# Mutating a nanobody against a Bacillaceae glutaredoxin family protein

The target was a glutaredoxin family protein from Bacillaceae, possibly a single domain of it.

Target sequence: MNYILYTIDGCSKCHMARKHLLEENIPFLEINILKNPSAAIQLKKKMKEIIAPVLVSDDRIIVGSDILLMKGEIR

Starting nanobody: QVQLQESGGGLVQPGGSLTLSCAASGYTDSINTYGWFRQAPGKENEGVAAIYVSIGSTTYADSVKGRFTISRDNAKDTVYLRMNSLKPEDTAIYYCASSDSFSLRPEFYDYWGQGTQVTVSS

Predicted complex (target, then binder):
Amino acid sequence: MNYILYTIDGCSKCHMARKHLLEENIPFLEINILKNPSAAIQLKKKMKEIIAPVLVSDDRIIVGSDILLMKGEIR
Amino acid sequence: QVQLQESGGGLVQPGGSLTLSCAASGYTDSINTYGWFRQAPGKENEGVAAIYVSIGSTTYADSVKGRFTISRDNAKDTVYLRMNSLKPEDTAIYYCASSDSFSLRPEFYDYWGQGTQVTVSS
């Protein structure tokens, strides 16, 4: 799975999502929307809104606190 | 740790205009998004408009695009919703809310105002 976690600065919900994914050993790439304007455009096209935190792959979109429900398979 | 107070609601005729204000206080530096939401009797809470502070972008629900404008006073922690071409279906309690994230979804918002009633009727 090629997960991308979209985040912004100063976002406690983003910090919690990052921490959880690391704790569950779920691999991901992080894109900070504030530092990557083209990513914000791509995210809006895909989601119809700019939203953070959101975890996106080819076949899954997991939004906000739902990210905290994910479990790693290697555990 | 954030307080929000709405004002500017009232009774208006169809086709009329109103401007709502939202004053924020407390830890306002933590706010990344201000949103306006509305709830009509028997309906779910609905996102109307959001302004993403750090990038200045706005988003709107399809039902209000071209009629409503969200804006923010750079010098004050005050957000506005200018509502033009009002329709009876815009009748609702309007809430100001704030989030440390980006969204137009109500579950992303941490602090909420008390609400201000907007009634559009002949």

The site on the target combined the stretch from Ile8 to Lys13, the loop from Glu49 to Pro53, and nearby Leu34, Val63 and Gly64. Both chains are numbered sequentially, without an antibody scheme. All structures and effects on binding here were computed, and none was tested in a laboratory.

Each candidate was made from, and compared with, the best design so far: the reference.

## Ser57Val

Ser57, in the nanobody's CDR2, had no steady contact with the target. Note that Ser57Val was expected to weaken the complex greatly. The candidate had no reliable pose, and the contacts did not explain why.

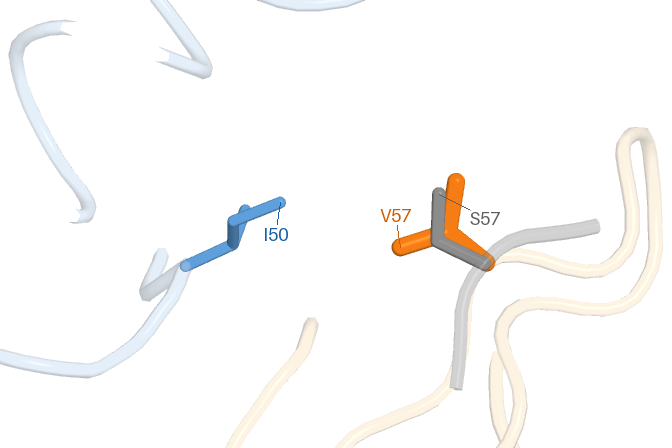
Ser57Val laid onto the reference pose near target Ile50, with the old side chain gray, the new one orange and the target blue. Each close-up shows one of several predicted models, with close polar atoms joined by dashes; a bond that most other predictions lack is treated as absent in the text.

## Asn32Ala

Asn32 in CDR1 rested against target Ile8 and hydrogen bonded to the backbone of Asp9. As I read the prediction, Asn32Ala was a large loss for binding. No convincing complex emerged. Alanine is shorter and has no side-chain amide, so it probably left this edge of the site poorly held.

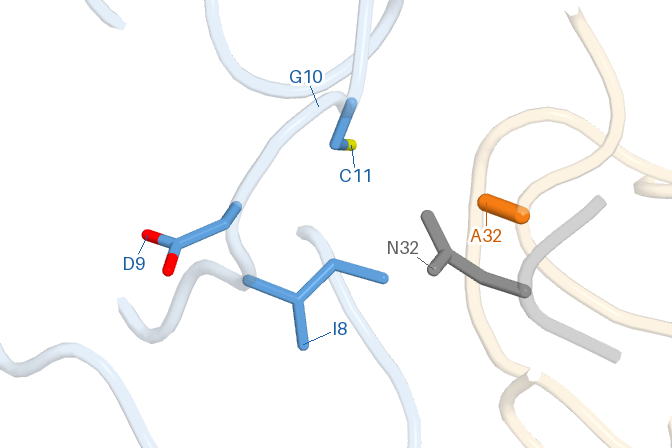
Asn32Ala beside target Ile8, Asp9, Gly10 and Cys11.

## Ile55Val

Ile55 in CDR2 only grazed target Leu34 and Ile50. For the Ile55Val variant, predicted binding deteriorated sharply. Its placement was uncertain. Trimming one carbon may have uncovered a hydrophobic rim, although such faint contacts hardly accounted for so large an effect.

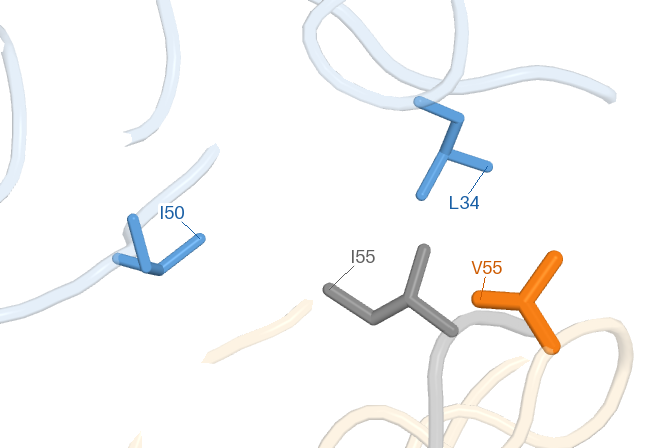
Ile55Val with target Leu34 and Ile50.

## Arg105Asn

Arg105 in CDR3 formed a salt bridge with target Glu49 and lay against Ile51 and Val63. Arg105Asn was expected to leave the complex much weaker. There was no trustworthy pose to inspect. Arginine offers a long aliphatic stem with a charged tip, which likely suited an acid next to hydrophobic residues; asparagine has neither feature.

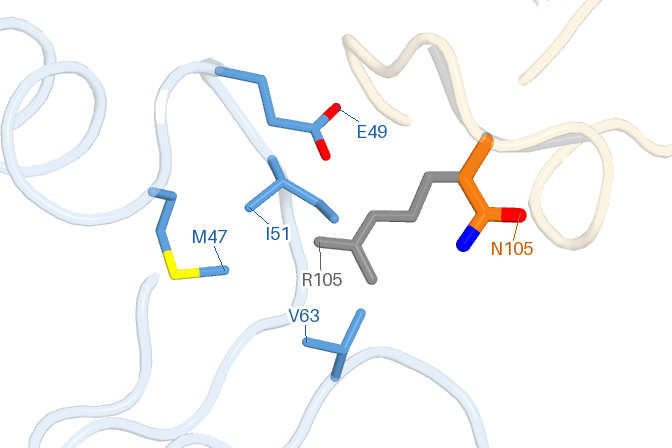
Arg105Asn laid onto the reference pose near target Glu49, Ile51 and Val63.

## Tyr52Leu/Ser54Ile

In CDR2, Tyr52 leaned on target Ile50, while Ser54 brushed Leu34. The way I saw it, Tyr52Leu/Ser54Ile was a predicted loss for binding. The nanobody could not be placed with confidence. Losing the flat ring or crowding position 54 might each have been responsible, but the pair could not be separated.

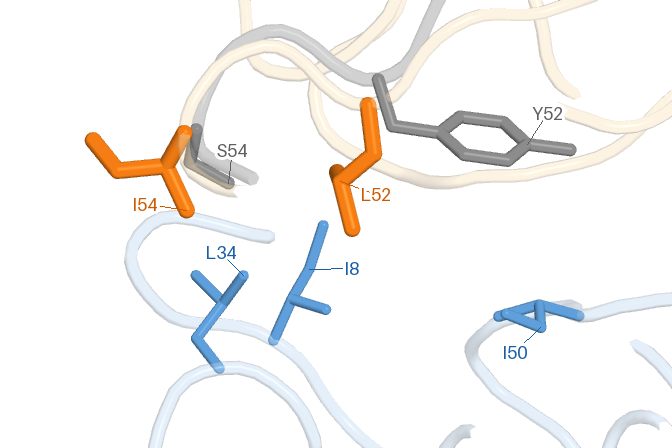
Tyr52Leu/Ser54Ile near target Ile8, Leu34 and Ile50.

## Asp110Asn

Asp110 in CDR3 made a salt bridge with target Lys13. For the Asp110Asn variant, modelled binding fell steeply. No dependable pose was found. Asparagine nearly matches aspartate in shape, so the missing negative charge was the likeliest cause.

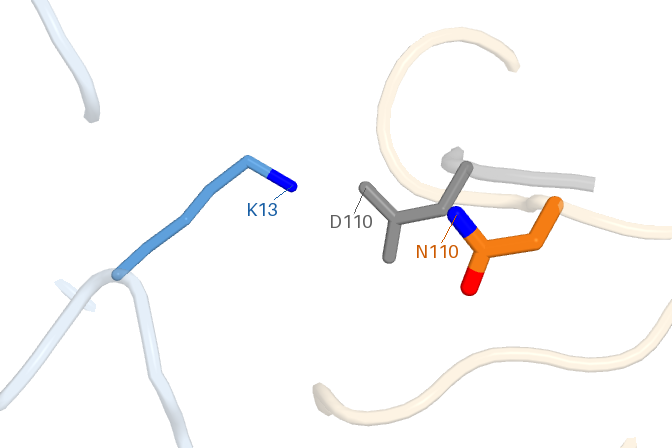
Asp110Asn opposite target Lys13.

## Arg105Leu/Asp110Ser

The nanobody's Arg105 paired with target Glu49 and covered Ile51 and Val63, and its Asp110 paired with target Lys13. Note that Arg105Leu/Asp110Ser was expected to weaken the complex severely. The binding mode was unresolved. Leucine could still have offered hydrophobic packing, but neither replacement could form a salt bridge, which plausibly explained the combined result.

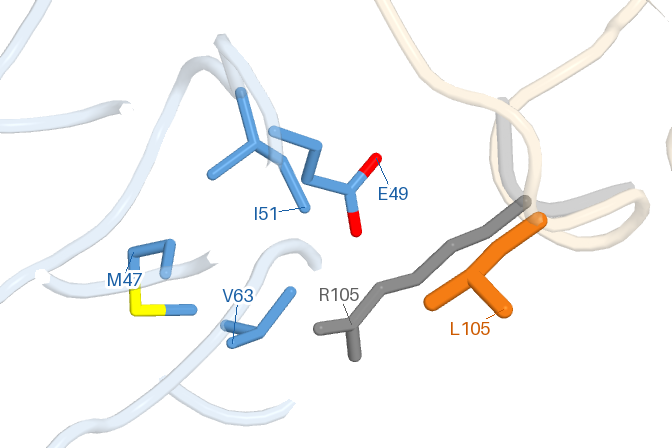
Arg105Leu laid onto the reference pose near target Glu49, Ile51 and Val63.

## Thr33Ala

Thr33 in CDR1 made no lasting contact with the target. To my eye, Thr33Ala was a predicted gain for binding, and this candidate became the reference. Ala33 made no steady contact either, so the interface gave no direct explanation. A smaller side chain may have let the neighbouring loops settle more easily.

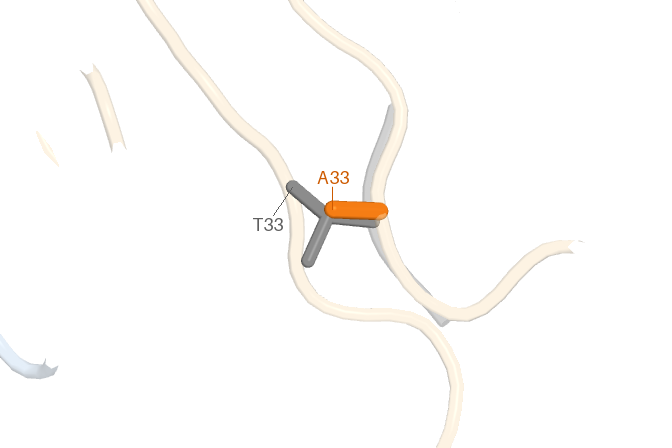
Thr33Ala, with no target residue close enough to be drawn.

## Leu104Phe

Leu104 in CDR3 hydrogen bonded through its backbone to target Glu49. For the Leu104Phe variant, predicted binding improved, and the mutation joined Thr33Ala in the reference.

Phe104 kept that bond without adding steady packing of its own. The nanobody's Ser101 regained a hydrogen bond to the backbone of target Ala52, seen in the starting design, while Arg105 slipped off target Val63. I suspected that the benefit came from a small adjustment of the loop.

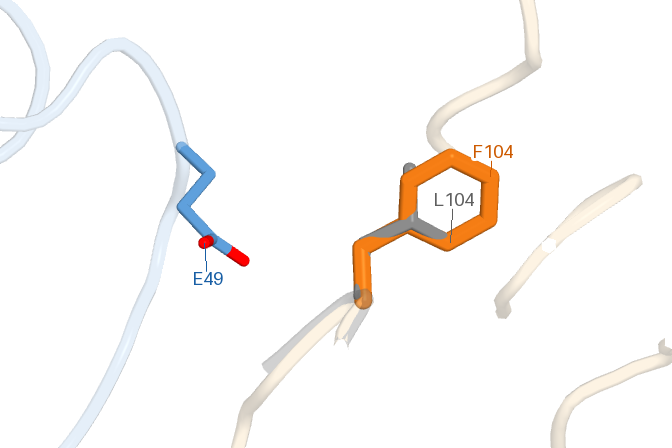
Leu104Phe next to target Glu49.

## Asp100Phe/Arg105Trp

Asp100 in CDR3 sat against target Cys11 and Ser12, hydrogen bonded to both the backbone and side chain of Ser12, and formed a salt bridge with Lys13. Arg105 engaged target Glu49 and Ile51. Asp100Phe/Arg105Trp was expected to weaken the complex drastically. No credible pose remained. Two bulky, neutral rings probably could not replace two charge pairs, though neither mutation could be blamed alone.

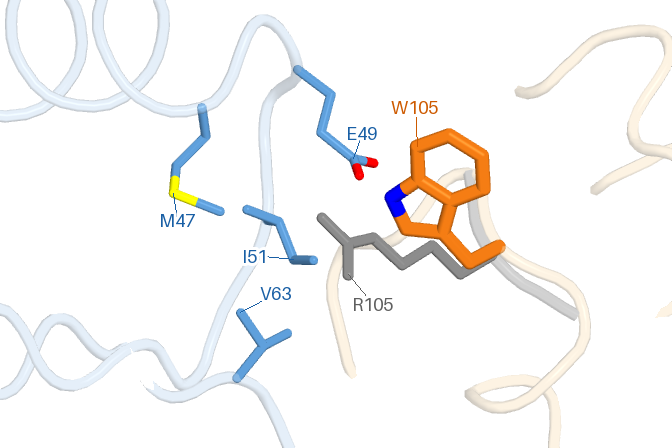
Arg105Trp laid onto the reference pose near target Glu49, Ile51 and Val63.

## Asp100Arg

The nanobody's Asp100 held target Cys11, Ser12 and Lys13 through packing, hydrogen bonds and a salt bridge. As I saw the prediction, Asp100Arg was a major loss for binding.

Arg100 merely skimmed target Ile8, Gly10 and Cys11. Hydrogen bonds also vanished from the nanobody's Asn32, Phe104 and Phe108 to target Gly10, Glu49 and Lys13, respectively. A compact carboxylate suits an exposed backbone NH beside a lysine. A long cation would be repelled there, and it seemed to disturb the wider interface.

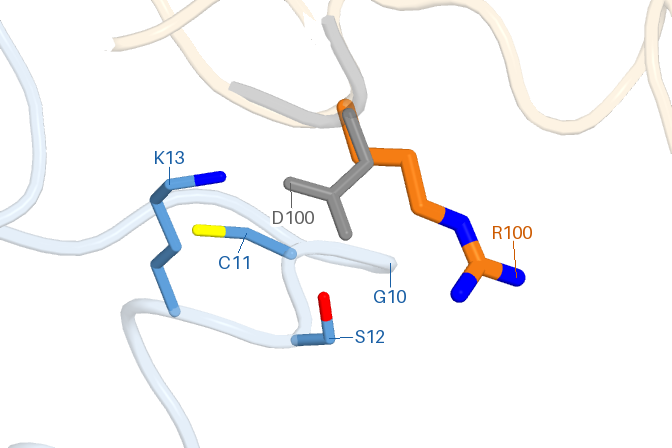
Asp100Arg beside target Gly10, Cys11, Ser12 and Lys13.

## Arg105Gly/Phe108His

The nanobody's Arg105 contacted target Glu49 and Ile51. Phe108, also in CDR3, covered target Ile51, Val63 and Gly64 and hydrogen bonded through its backbone to Lys13. For the Arg105Gly/Phe108His variant, computed binding deteriorated badly. Its pose was unreliable. Glycine removed a side chain and histidine introduced a more polar ring, so together they probably left the hydrophobic patch poorly covered.

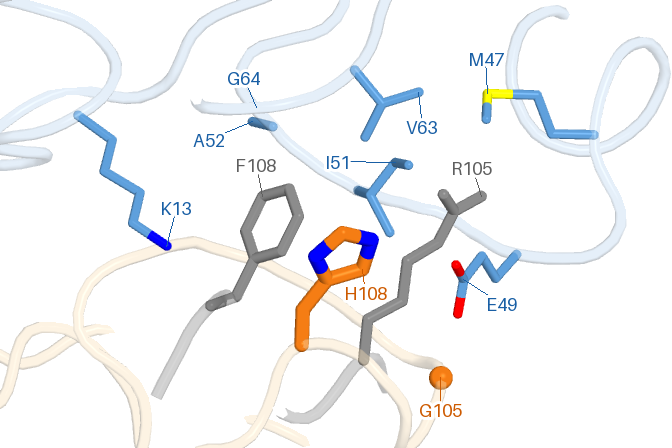
Arg105Gly/Phe108His near target Lys13, Glu49, Ile51, Val63 and Gly64.

## Phe108Leu

The nanobody's Phe108 spanned target Ile51, Val63 and Gly64, with its backbone bonded to Lys13. Note that Phe108Leu was expected to weaken the complex.

Leu108 retained only the contact with Ile51. The nanobody's Arg105 returned to target Val63, but Asn32 lost its bond to target Asp9 and Tyr52 left target Ile50. Hydrophobicity alone was apparently insufficient; this surface seemed to need the breadth of a phenyl ring.

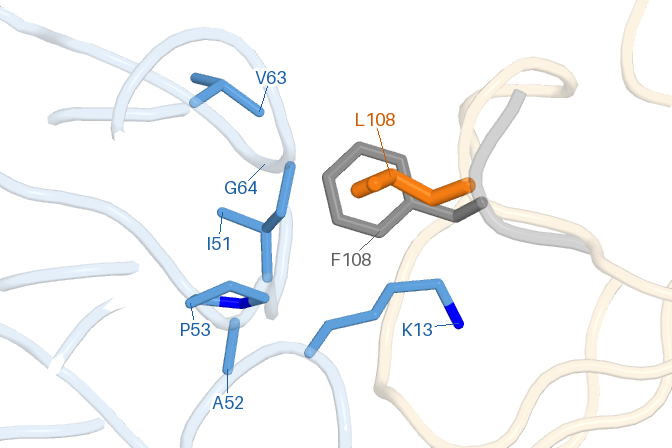
Phe108Leu with target Lys13, Ile51, Val63 and Gly64.

## Asn32Tyr

In this reference, the nanobody's Asn32 touched target Ile8 and hydrogen bonded to the backbones of both Asp9 and Gly10. The way I read it, Asn32Tyr was a heavy predicted loss for binding.

Tyr32 kept the Ile8 and Asp9 contacts but lost the Gly10 bond, while the nanobody's Phe108 picked up packing against target Lys13. These modest shifts explained little of the drop. Taken with the alanine result, they suggested that a compact amide fitted this turn better than a smaller or larger group.

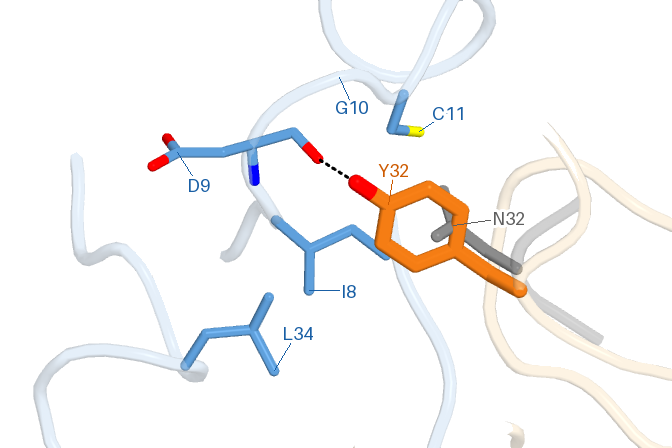
Asn32Tyr near target Ile8, Asp9, Gly10 and Leu34.

## Asn32Arg/Arg105Phe

The nanobody's Asn32 met target Ile8, Asp9 and Gly10, and its Arg105 met target Glu49 and Ile51. For the Asn32Arg/Arg105Phe variant, predicted binding dropped a long way. No firm pose was obtained. Both positions had already proved sensitive individually, so either the oversized residue at 32 or the missing charge at 105 might have sufficed.

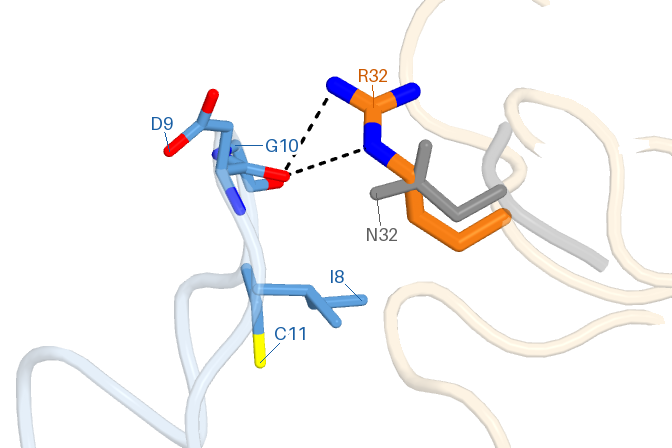
Asn32Arg beside target Ile8, Asp9, Gly10 and Cys11.

## Ser101Ala/Phe104Pro

In CDR3, Ser101 hydrogen bonded to the backbone of target Ala52, and the backbone of Phe104 bonded to target Glu49. Ser101Ala/Phe104Pro was expected to strengthen the complex, and both mutations entered the reference.

Both hydrogen bonds disappeared. Ala101 lightly touched target Ile8, Cys11, Lys13, Ala52 and Pro53, and Pro104 nestled against target Glu49 and Ile51. The nanobody's Tyr52 gained a hydrogen bond to the backbone of target Ile50, and Arg105 recovered target Val63. Its Phe102 shifted from target Ile50 to Ile51, which Ser103 no longer touched.

Alanine may have suited a largely nonpolar recess, and proline may have stiffened the loop in a useful shape. Neither was tried alone, so the credit belonged to the pair.

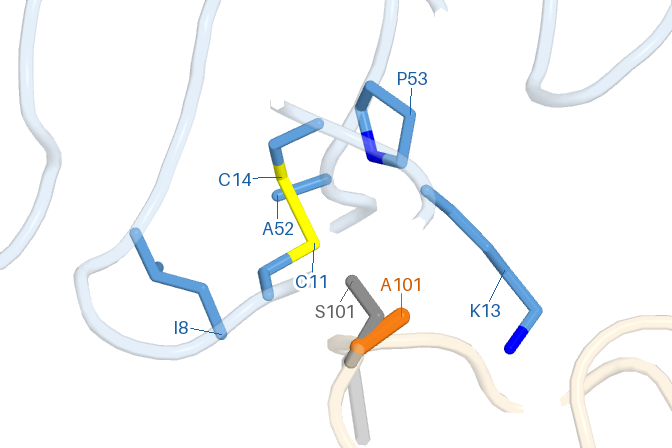
Ser101Ala among target Ile8, Cys11, Lys13, Cys14, Ala52 and Pro53.

## What the target wanted from a binder

The best design overall carried Thr33Ala/Ser101Ala/Leu104Pro relative to the start. It was predicted to bind far better, with a confidently modelled interface.

Final nanobody: QVQLQESGGGLVQPGGSLTLSCAASGYTDSINAYGWFRQAPGKENEGVAAIYVSIGSTTYADSVKGRFTISRDNAKDTVYLRMNSLKPEDTAIYYCASSDAFSPRPEFYDYWGQGTQVTVSS

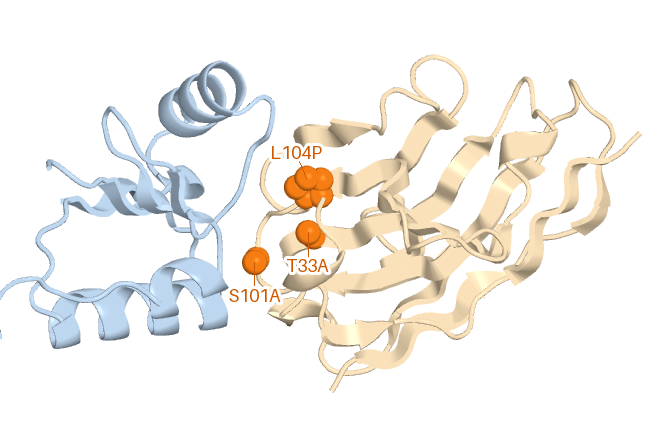
The final complex, with the target pale blue, the nanobody pale orange and the side chains that differ from the start as orange spheres.

The predictions favored a CDR3 with hydrophobic packing flanked by matched charges. On the nanobody, that meant an acid at 100 for target Ser12 and Lys13, another at 110 for Lys13, and a long basic side chain at 105 for target Glu49 and Val63. They favored a broad aromatic ring at 108 over target Ile51, Val63 and Gly64. The nanobody's Phe102, never mutated, covered target Ile8, Leu34 and Ile51 and made a backbone hydrogen bond with Ala52.

Around this core, the models preferred the compact amide of Asn32 against target Ile8 and Asp9, and kept Tyr52 on target Ile50. Gains came at nanobody positions with little steady side-chain packing: alanine at 33, and alanine at 101 together with proline at 104.

The predictions argued against neutralizing or reversing the paired charges, replacing Asn32 and shrinking Phe108. They also gave reason to be cautious in CDR2, where even Ile55Val and Ser57Val, at positions with little or no contact, brought large computed losses.